The target is Mediator-associated protein 3 from Brassicaceae, possibly a single domain of it.

Target sequence: MEEVAREEVEIDKDLRRKIKKTVKKILESSNLYKITEIKAREEASLKLDLDLSQDPYKVIVKEEVENFLEEAVKLIGNKLAMLPKRIESTSI

Starting binder: SSEEEEKELAKILRKELKKKIKEGEKFIKKNGKLMSDTALKLLKEAIKLGKKASDIGIMAALISMIANLIAMFGNSILDDLKANQ

Computed backbone of the complex, before any changes:
Amino acid sequence: MEEVAREEVEIDKDLRRKIKKTVKKILESSNLYKITEIKAREEASLKLDLDLSQDPYKVIVKEEVENFLEEAVKLIGNKLAMLPKRIESTSI
Amino acid sequence: SSEEEEKELAKILRKELKKKIKEGEKFIKKNGKLMSDTALKLLKEAIKLGKKASDIGIMAALISMIANLIAMFGNSILDDLKANQ
């Protein structure tokens, strides 16, 4: 009897969550404007003692970085929309 | 004076932001077919916000964001091309 498929599903789910959480923490503690996906992946690999440069781990990291950046852009947009005073942007 | 310094900084940031917007638009024209839908939407949204921004802090943030998105998506495209060999 082989349990490999069942253990892989269970490990993949918990491991996926752990990877996403680790990457999110790294991005939150980094300079968002200087951190790269590759650097975040390398740091997460060290923290988890796992080579995240291989699929499916590489895709998981990429998706989390994109999600984080999407939220960051949305926050900038919200800040812009909340400005109470508008300065004419076409003046020189 | 502090007011004069703020006006000069805003002028510099506006010029830099316009440059980054142009770079982002060129990047999309050159690489749009190779970008994921998420990446394309995100860079387009950052550019759209950049065209509206006049606050010094927001302009500075968008200069950095657009530059980082271009670099990150450029590296992602290069990674995909290498995997295709």
């Amino acid at each position: 009897m082989e349990e490999v498929a069942r253990e892989e599903v269970e490990i993949d789910k918990d491991l996926r969550r752990k990877i996403k959480k680790t990457v999110k923490k790294i991005l939150e503690s980094s300079n968002l404007y200087k951190i790269t996906e590759i650097k975040a992946r390398e740091e997460a690999s060290l923290k988890l003692d796992l080579d995240l440069s291989q699929d499916p781990y590489k895709v998981i990291v990429k998706e989390e970085v994109e999600n984080f950046l999407e939220e960051a852009v949305k926050l900038i947009g919200n800040k812009l929309a909340m400005l109470p005073k508008r300065i004419e942007s076409t003046s020189i | 004076s502090s007011e004069e310094e703020e006006k000069e900084l805003a002028k510099i940031l506006r010029k830099e932001l316009k440059k980054k917007i142009k770079e982002g638009e060129k990047f999309i024209k050159k690489n749009g077919k190779l970008m994921s839908d998420t990446a394309l939407k995100l860079l387009k949204e950052a550019i759209k916000l950049g065209k509206k921004a006049s606050d010094i802090g927001i302009m500075a943030a968008l200069i950095s964001m657009i530059a980082n998105l271009i670099a990150m998506f450029g590296n992602s495209i290069l990674d995909d091309l290498k995997a295709n060999q």

All structures and effects on binding described here are computed predictions, not measurements.

## Variant 1: E45R

The starting binder is our first reference, the design to beat. E45R reverses the charge of Glu45, which sits in its helix 2 against target Val73. The mutation is predicted to be severely damaging. The model finds no reliable binding arrangement, so there are no new contacts to explain why.

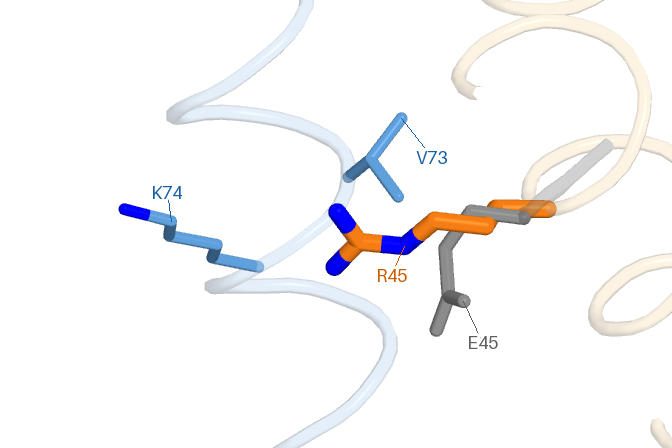
E45R beside target Val73 and Lys74, with the old side chain in gray, the new one in orange and target residues in blue. The close-ups each come from a single predicted structure, whose polar contacts are dashed; the description keeps to bonds found in a majority of the models.

## Variant 2: D79Q

Asp79, in binder helix 3, forms a salt bridge with target Lys58. With glutamine in its place, the design is far less likely to bind, by the model. Its position on the target becomes uncertain, perhaps because a neutral amide cannot replace the charge pairing.

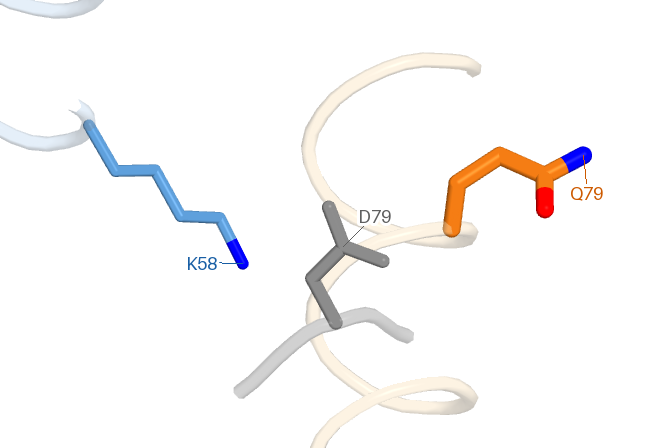
D79Q near target Lys58, with the variant overlaid on the reference's pose.

## Variant 3: K52F

K52F puts an aromatic ring in helix 2, where the binder's Lys52 leans on target Leu80. Predicted binding is much weaker, and no trustworthy complex emerges. Lysine can pack through its flexible carbon chain while keeping its charge in water, which a rigid ring may be unable to mimic.

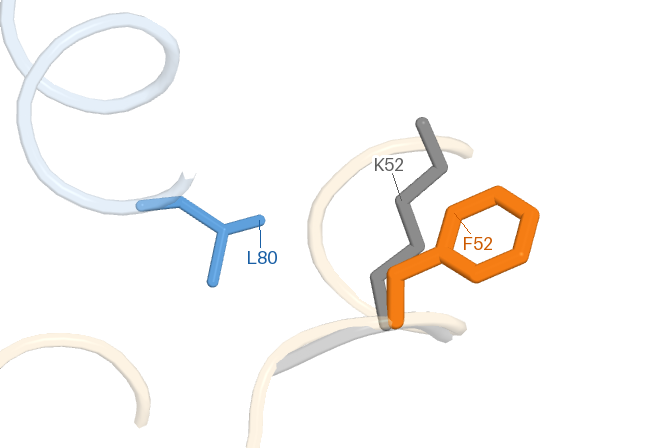
K52F next to target Leu80.

## Variant 4: L62A

Leu62 in binder helix 3 rests against target Ile76. Trimmed to alanine here, the design underperforms in silico. Ala62 makes no consistent contact with the target. Binder Leu49 and Ala61 now meet Ile76, and binder Met65 trades target Tyr33 for Ala72, but these shifts apparently do not make up for the missing leucine.

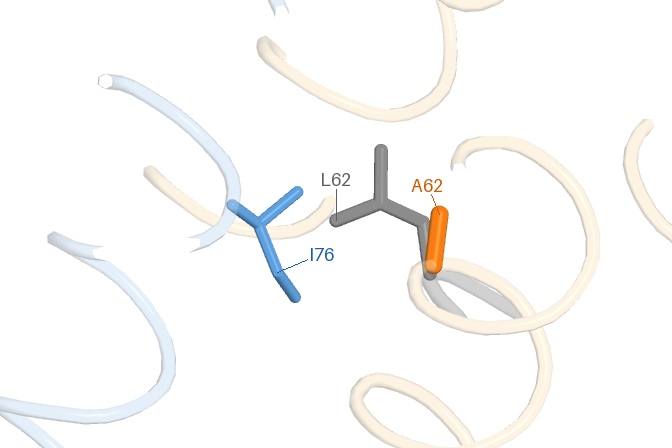
L62A and target Ile76.

## Variant 5: L49V

L49V shortens a helix 2 leucine that lies over target Gly77. This is predicted to destabilize the complex greatly, and the binder cannot be placed with confidence. Glycine leaves a hollow on a helix surface, and valine may be too short to fill it. Valine also suits helices less well than leucine.

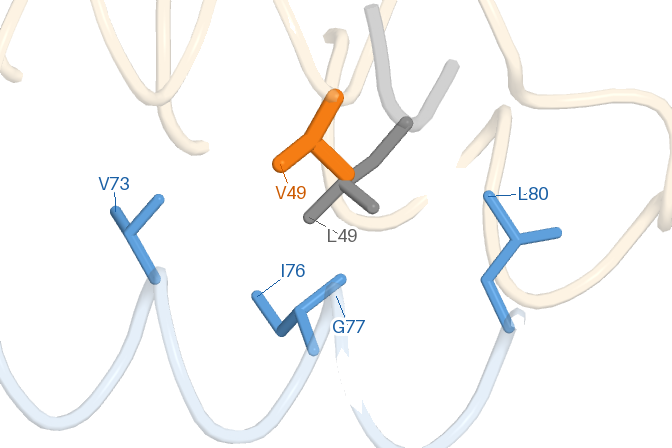
L49V with target Val73, Ile76, Gly77 and Leu80.

## Variant 6: N68I

Asn68 in binder helix 3 forms a hydrogen bond to the backbone of Leu32, in a target loop. N68I substitutes a nonpolar side chain of similar size. Predicted binding is much stronger, and this variant becomes the reference.

Ile68 nestles against target Leu32 and Tyr33, and the surrounding contacts rearrange. Binder Ala61 gains target Ile76, while binder Ile58 loses target Leu83. The binder's Met65 moves from target Tyr33 to Ala72, and its Met72 from target Thr36 to Ile35. Covering the loop's hydrophobic side chains is probably worth more than a hydrogen bond that water could also supply.

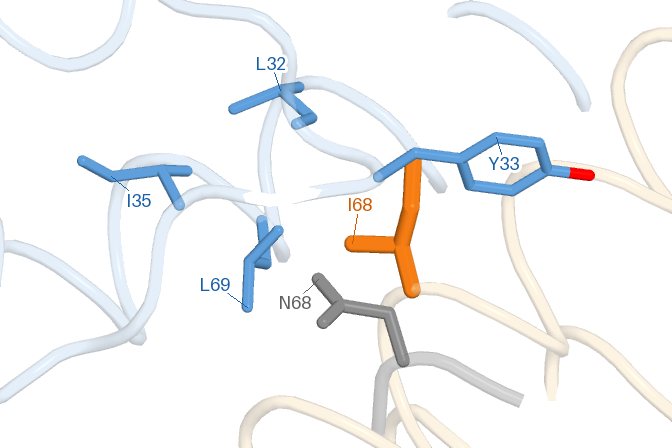
N68I among target Leu32, Tyr33, Ile35 and Leu69.

## Variant 7: L62E

With N68I carried forward, L62E places an acid where binder Leu62 touches target Ile76. The variant underperforms badly in silico and has no dependable docked structure. Burying a charge against isoleucine is likely to be costly. Together with the alanine result, this suggests that position 62 needs hydrophobic bulk.

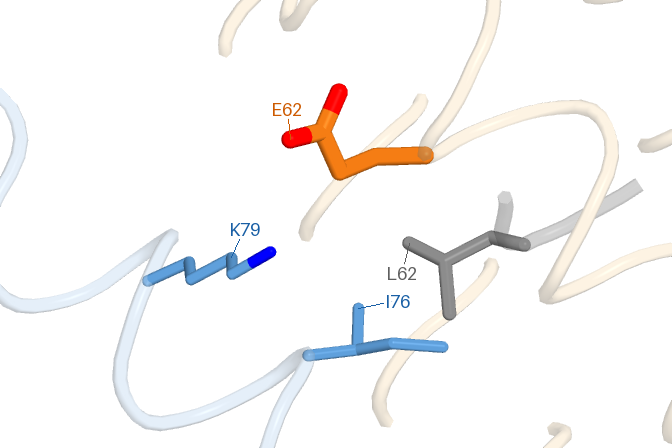
L62E near target Ile76 and Lys79, with the variant superimposed on the reference's pose.

## Variant 8: L42K

Leu42 in binder helix 2 spans target Leu69, Glu70 and Val73. Changing it to lysine makes the design far less likely to bind, by the model, which settles on no convincing complex. Lysine could in principle pair with Glu70, but its charge may be unwelcome so close to Leu69 and Val73.

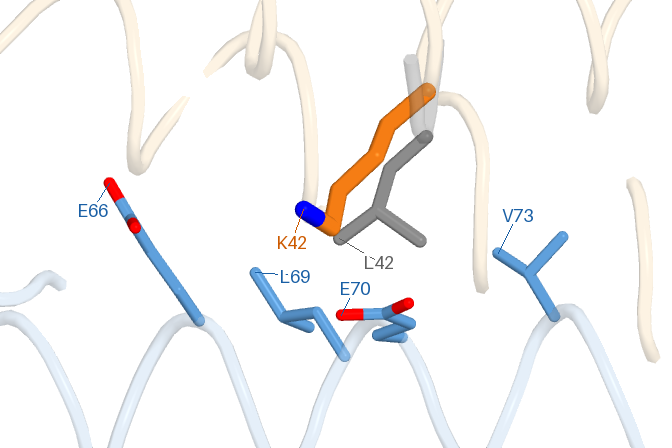
L42K facing target Glu66, Leu69, Glu70 and Val73.

## Variant 9: D79T

In the current reference, binder Asp79 forms salt bridges with target Arg41 and Lys58, touches Ile38 and sits near the like-charged Glu37. Replacing it with threonine is predicted to be damaging. Thr79 keeps only the Ile38 contact, while binder Met72 regains target Thr36. Losing the salt bridges seems to outweigh any relief from repulsion.

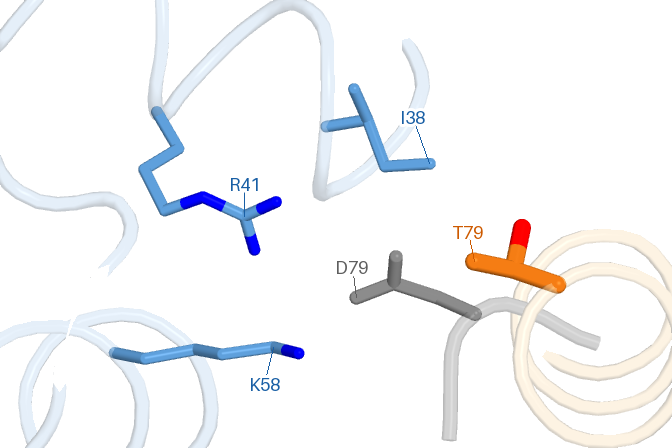
D79T with target Ile38, Arg41 and Lys58.

## Variant 10: A46L

A46L enlarges a helix 2 alanine that only grazes target Val73. Predicted binding is weaker than for the reference. Leu46 does settle against Val73 and no other contact is lost, so the contacts leave this result unexplained.

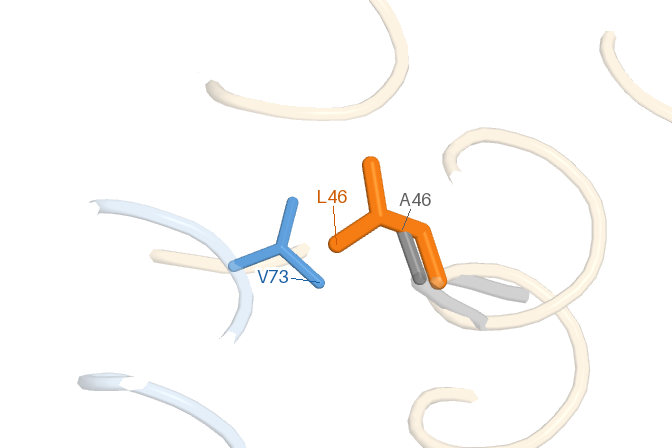
A46L beside target Val73.

## Variant 11: A53I

Ala53, in the binder loop between helices 2 and 3, just brushes target Leu80. Isoleucine here is predicted to destabilize the complex severely. Ile53 still hardly reaches Leu80, while binder Asp55 loses target Leu83 and binder Ile58 loses Leu80. The branched side chain may distort the turn and pull its neighbors off the target.

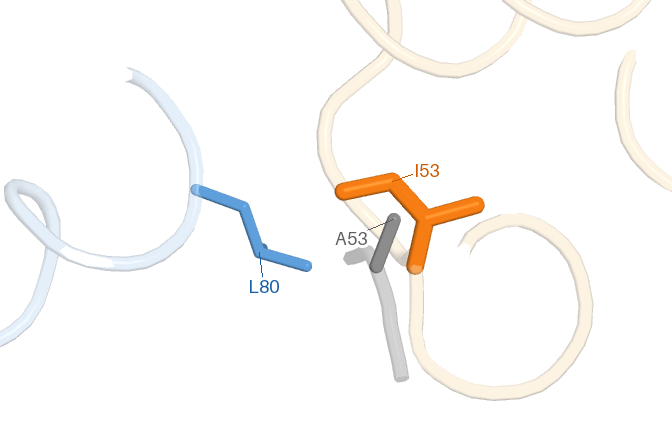
A53I near target Leu80.

## Variant 12: L42T

L42T puts a small, uncharged side chain where binder Leu42 meets target Leu69, Glu70 and Val73. The mutation is predicted to be advantageous, and it joins N68I in the reference.

Thr42 gives up target Leu69 but keeps Glu70 and Val73. Binder Ala46 now sits properly against Val73, and binder Met72 reaches target Thr36. A smaller residue may let the helices fit more closely, without the length and charge that lysine brings.

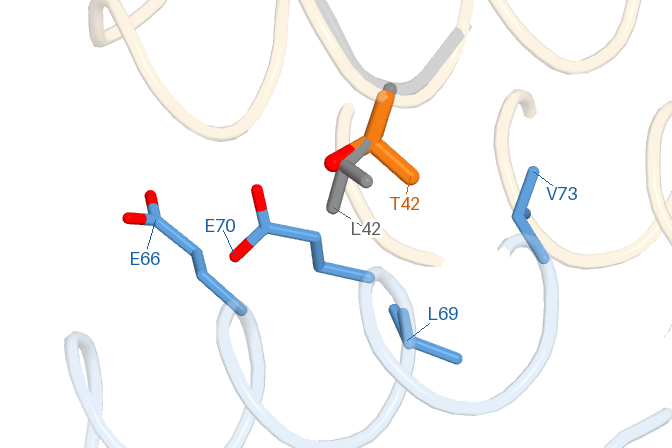
L42T facing target Glu66, Leu69, Glu70 and Val73.

## Variant 13: A39H

Ala39 in binder helix 2 makes only glancing contact with target Glu66. With histidine there, the design is less likely to bind, by the model. His39 both presses against Glu66 and forms a hydrogen bond to it, so the contacts do not account for the decline. An added polar contact may simply fail to repay the cost of shedding water.

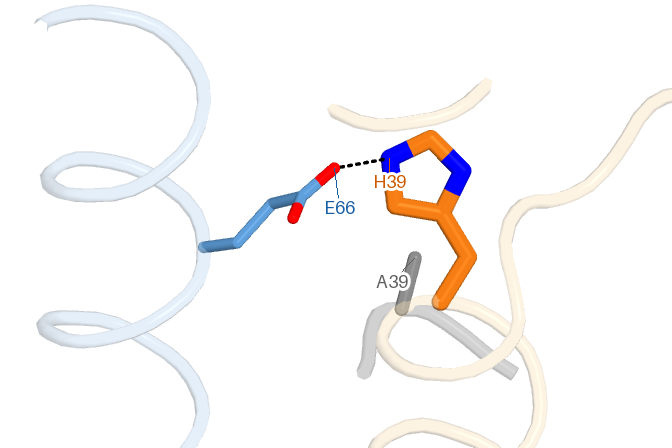
A39H next to target Glu66.

## Variant 14: D79K

D79K reverses the charge of binder Asp79, which touches target Ile38 and pairs with Arg41 and Lys58. Predicted binding is far weaker. Lys79 lies against Ile38 and Lys58, but the salt bridges are gone and its positive charge is close to Arg41. Attraction has probably turned into repulsion.

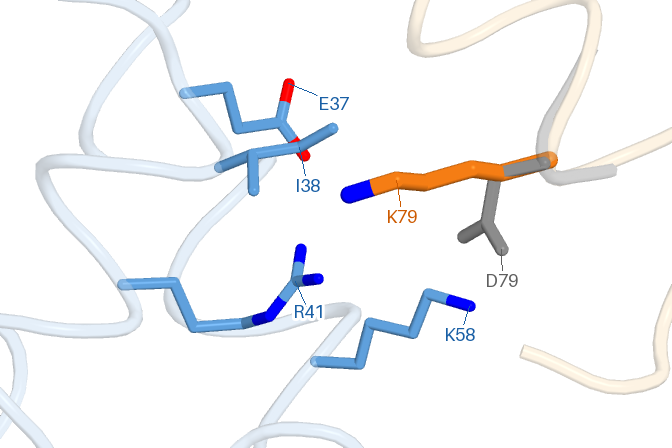
D79K with target Glu37, Ile38, Arg41 and Lys58, the reference binder overlaid on the variant's pose.

## Variant 15: D79E

D79E lengthens the same binder residue, the partner of target Arg41 and Lys58, by one carbon. The change is predicted to be tolerated, with essentially no gain or loss, so the reference keeps aspartate. Glu79 preserves the salt bridges and the contact with target Ile38, though it lies near the target's acidic Glu37. Charge appears to matter more than length here.

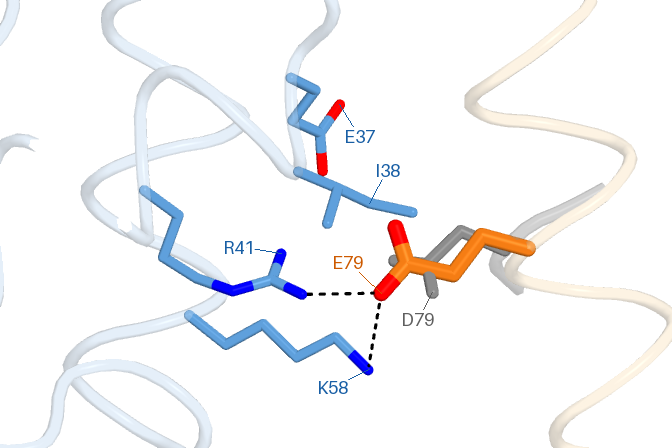
D79E among target Glu37, Ile38, Arg41 and Lys58.

## Variant 16: M72W

Met72 in binder helix 3 fits against target Ile35, Thr36 and Leu69. The tryptophan variant underperforms in silico. Trp72 keeps those partners, adds target Leu27, Glu37 and Val65, and forms a hydrogen bond to the backbone of target Leu32. Binder Ser76, however, loses its hydrogen bond to Glu37. The large ring may crowd a site that flexible methionine fills comfortably.

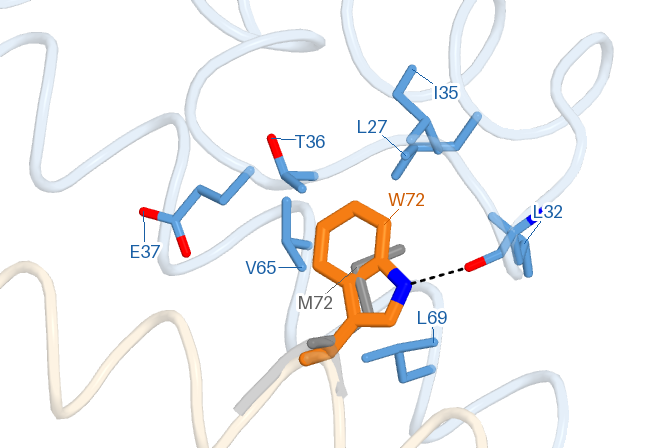
M72W surrounded by target Leu27, Leu32, Ile35, Thr36, Glu37, Val65 and Leu69.

## The final design

The best design in the series is N68I+L42T, whose predicted binding is much stronger than that of the starting binder. The model is confident about its interface.

Final binder: SSEEEEKELAKILRKELKKKIKEGEKFIKKNGKLMSDTALKTLKEAIKLGKKASDIGIMAALISMIAILIAMFGNSILDDLKANQ

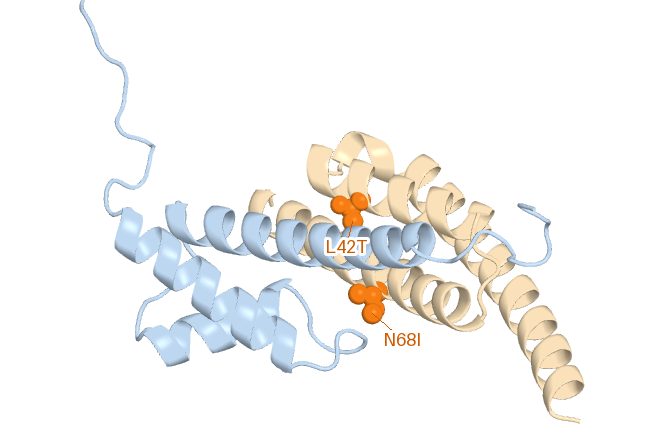
The whole final complex, with the target in pale blue, the binder in pale orange and the N68I+L42T side chains as orange spheres.

## What this target wants

The predictions favor a largely hydrophobic face, formed by binder helices 2 and 3, against the target helix that carries Leu69, Val73, Ile76, Gly77 and Leu80. Leucine is preferred at binder positions 49 and 62, over target Gly77 and Ile76 respectively. Along the target loop from Leu32 to Thr36, the model favors nonpolar isoleucine at binder position 68 and flexible methionine at 72.

Binder position 79 calls for a negative charge, either aspartate or glutamate, to meet target Arg41 and Lys58. Small side chains fare best elsewhere on the binder: threonine at 42 and alanine at 39, 46 and 53. Its Glu45 and Lys52 are also worth keeping, although each is compared with only one alternative.

The predictions argue against putting charge into the packing at binder positions 42 and 62, shortening the leucines at 49 and 62, or removing the acid at 79. They also discourage adding bulk just to touch more of the target, since A39H, A46L and M72W all add contacts yet weaken predicted binding.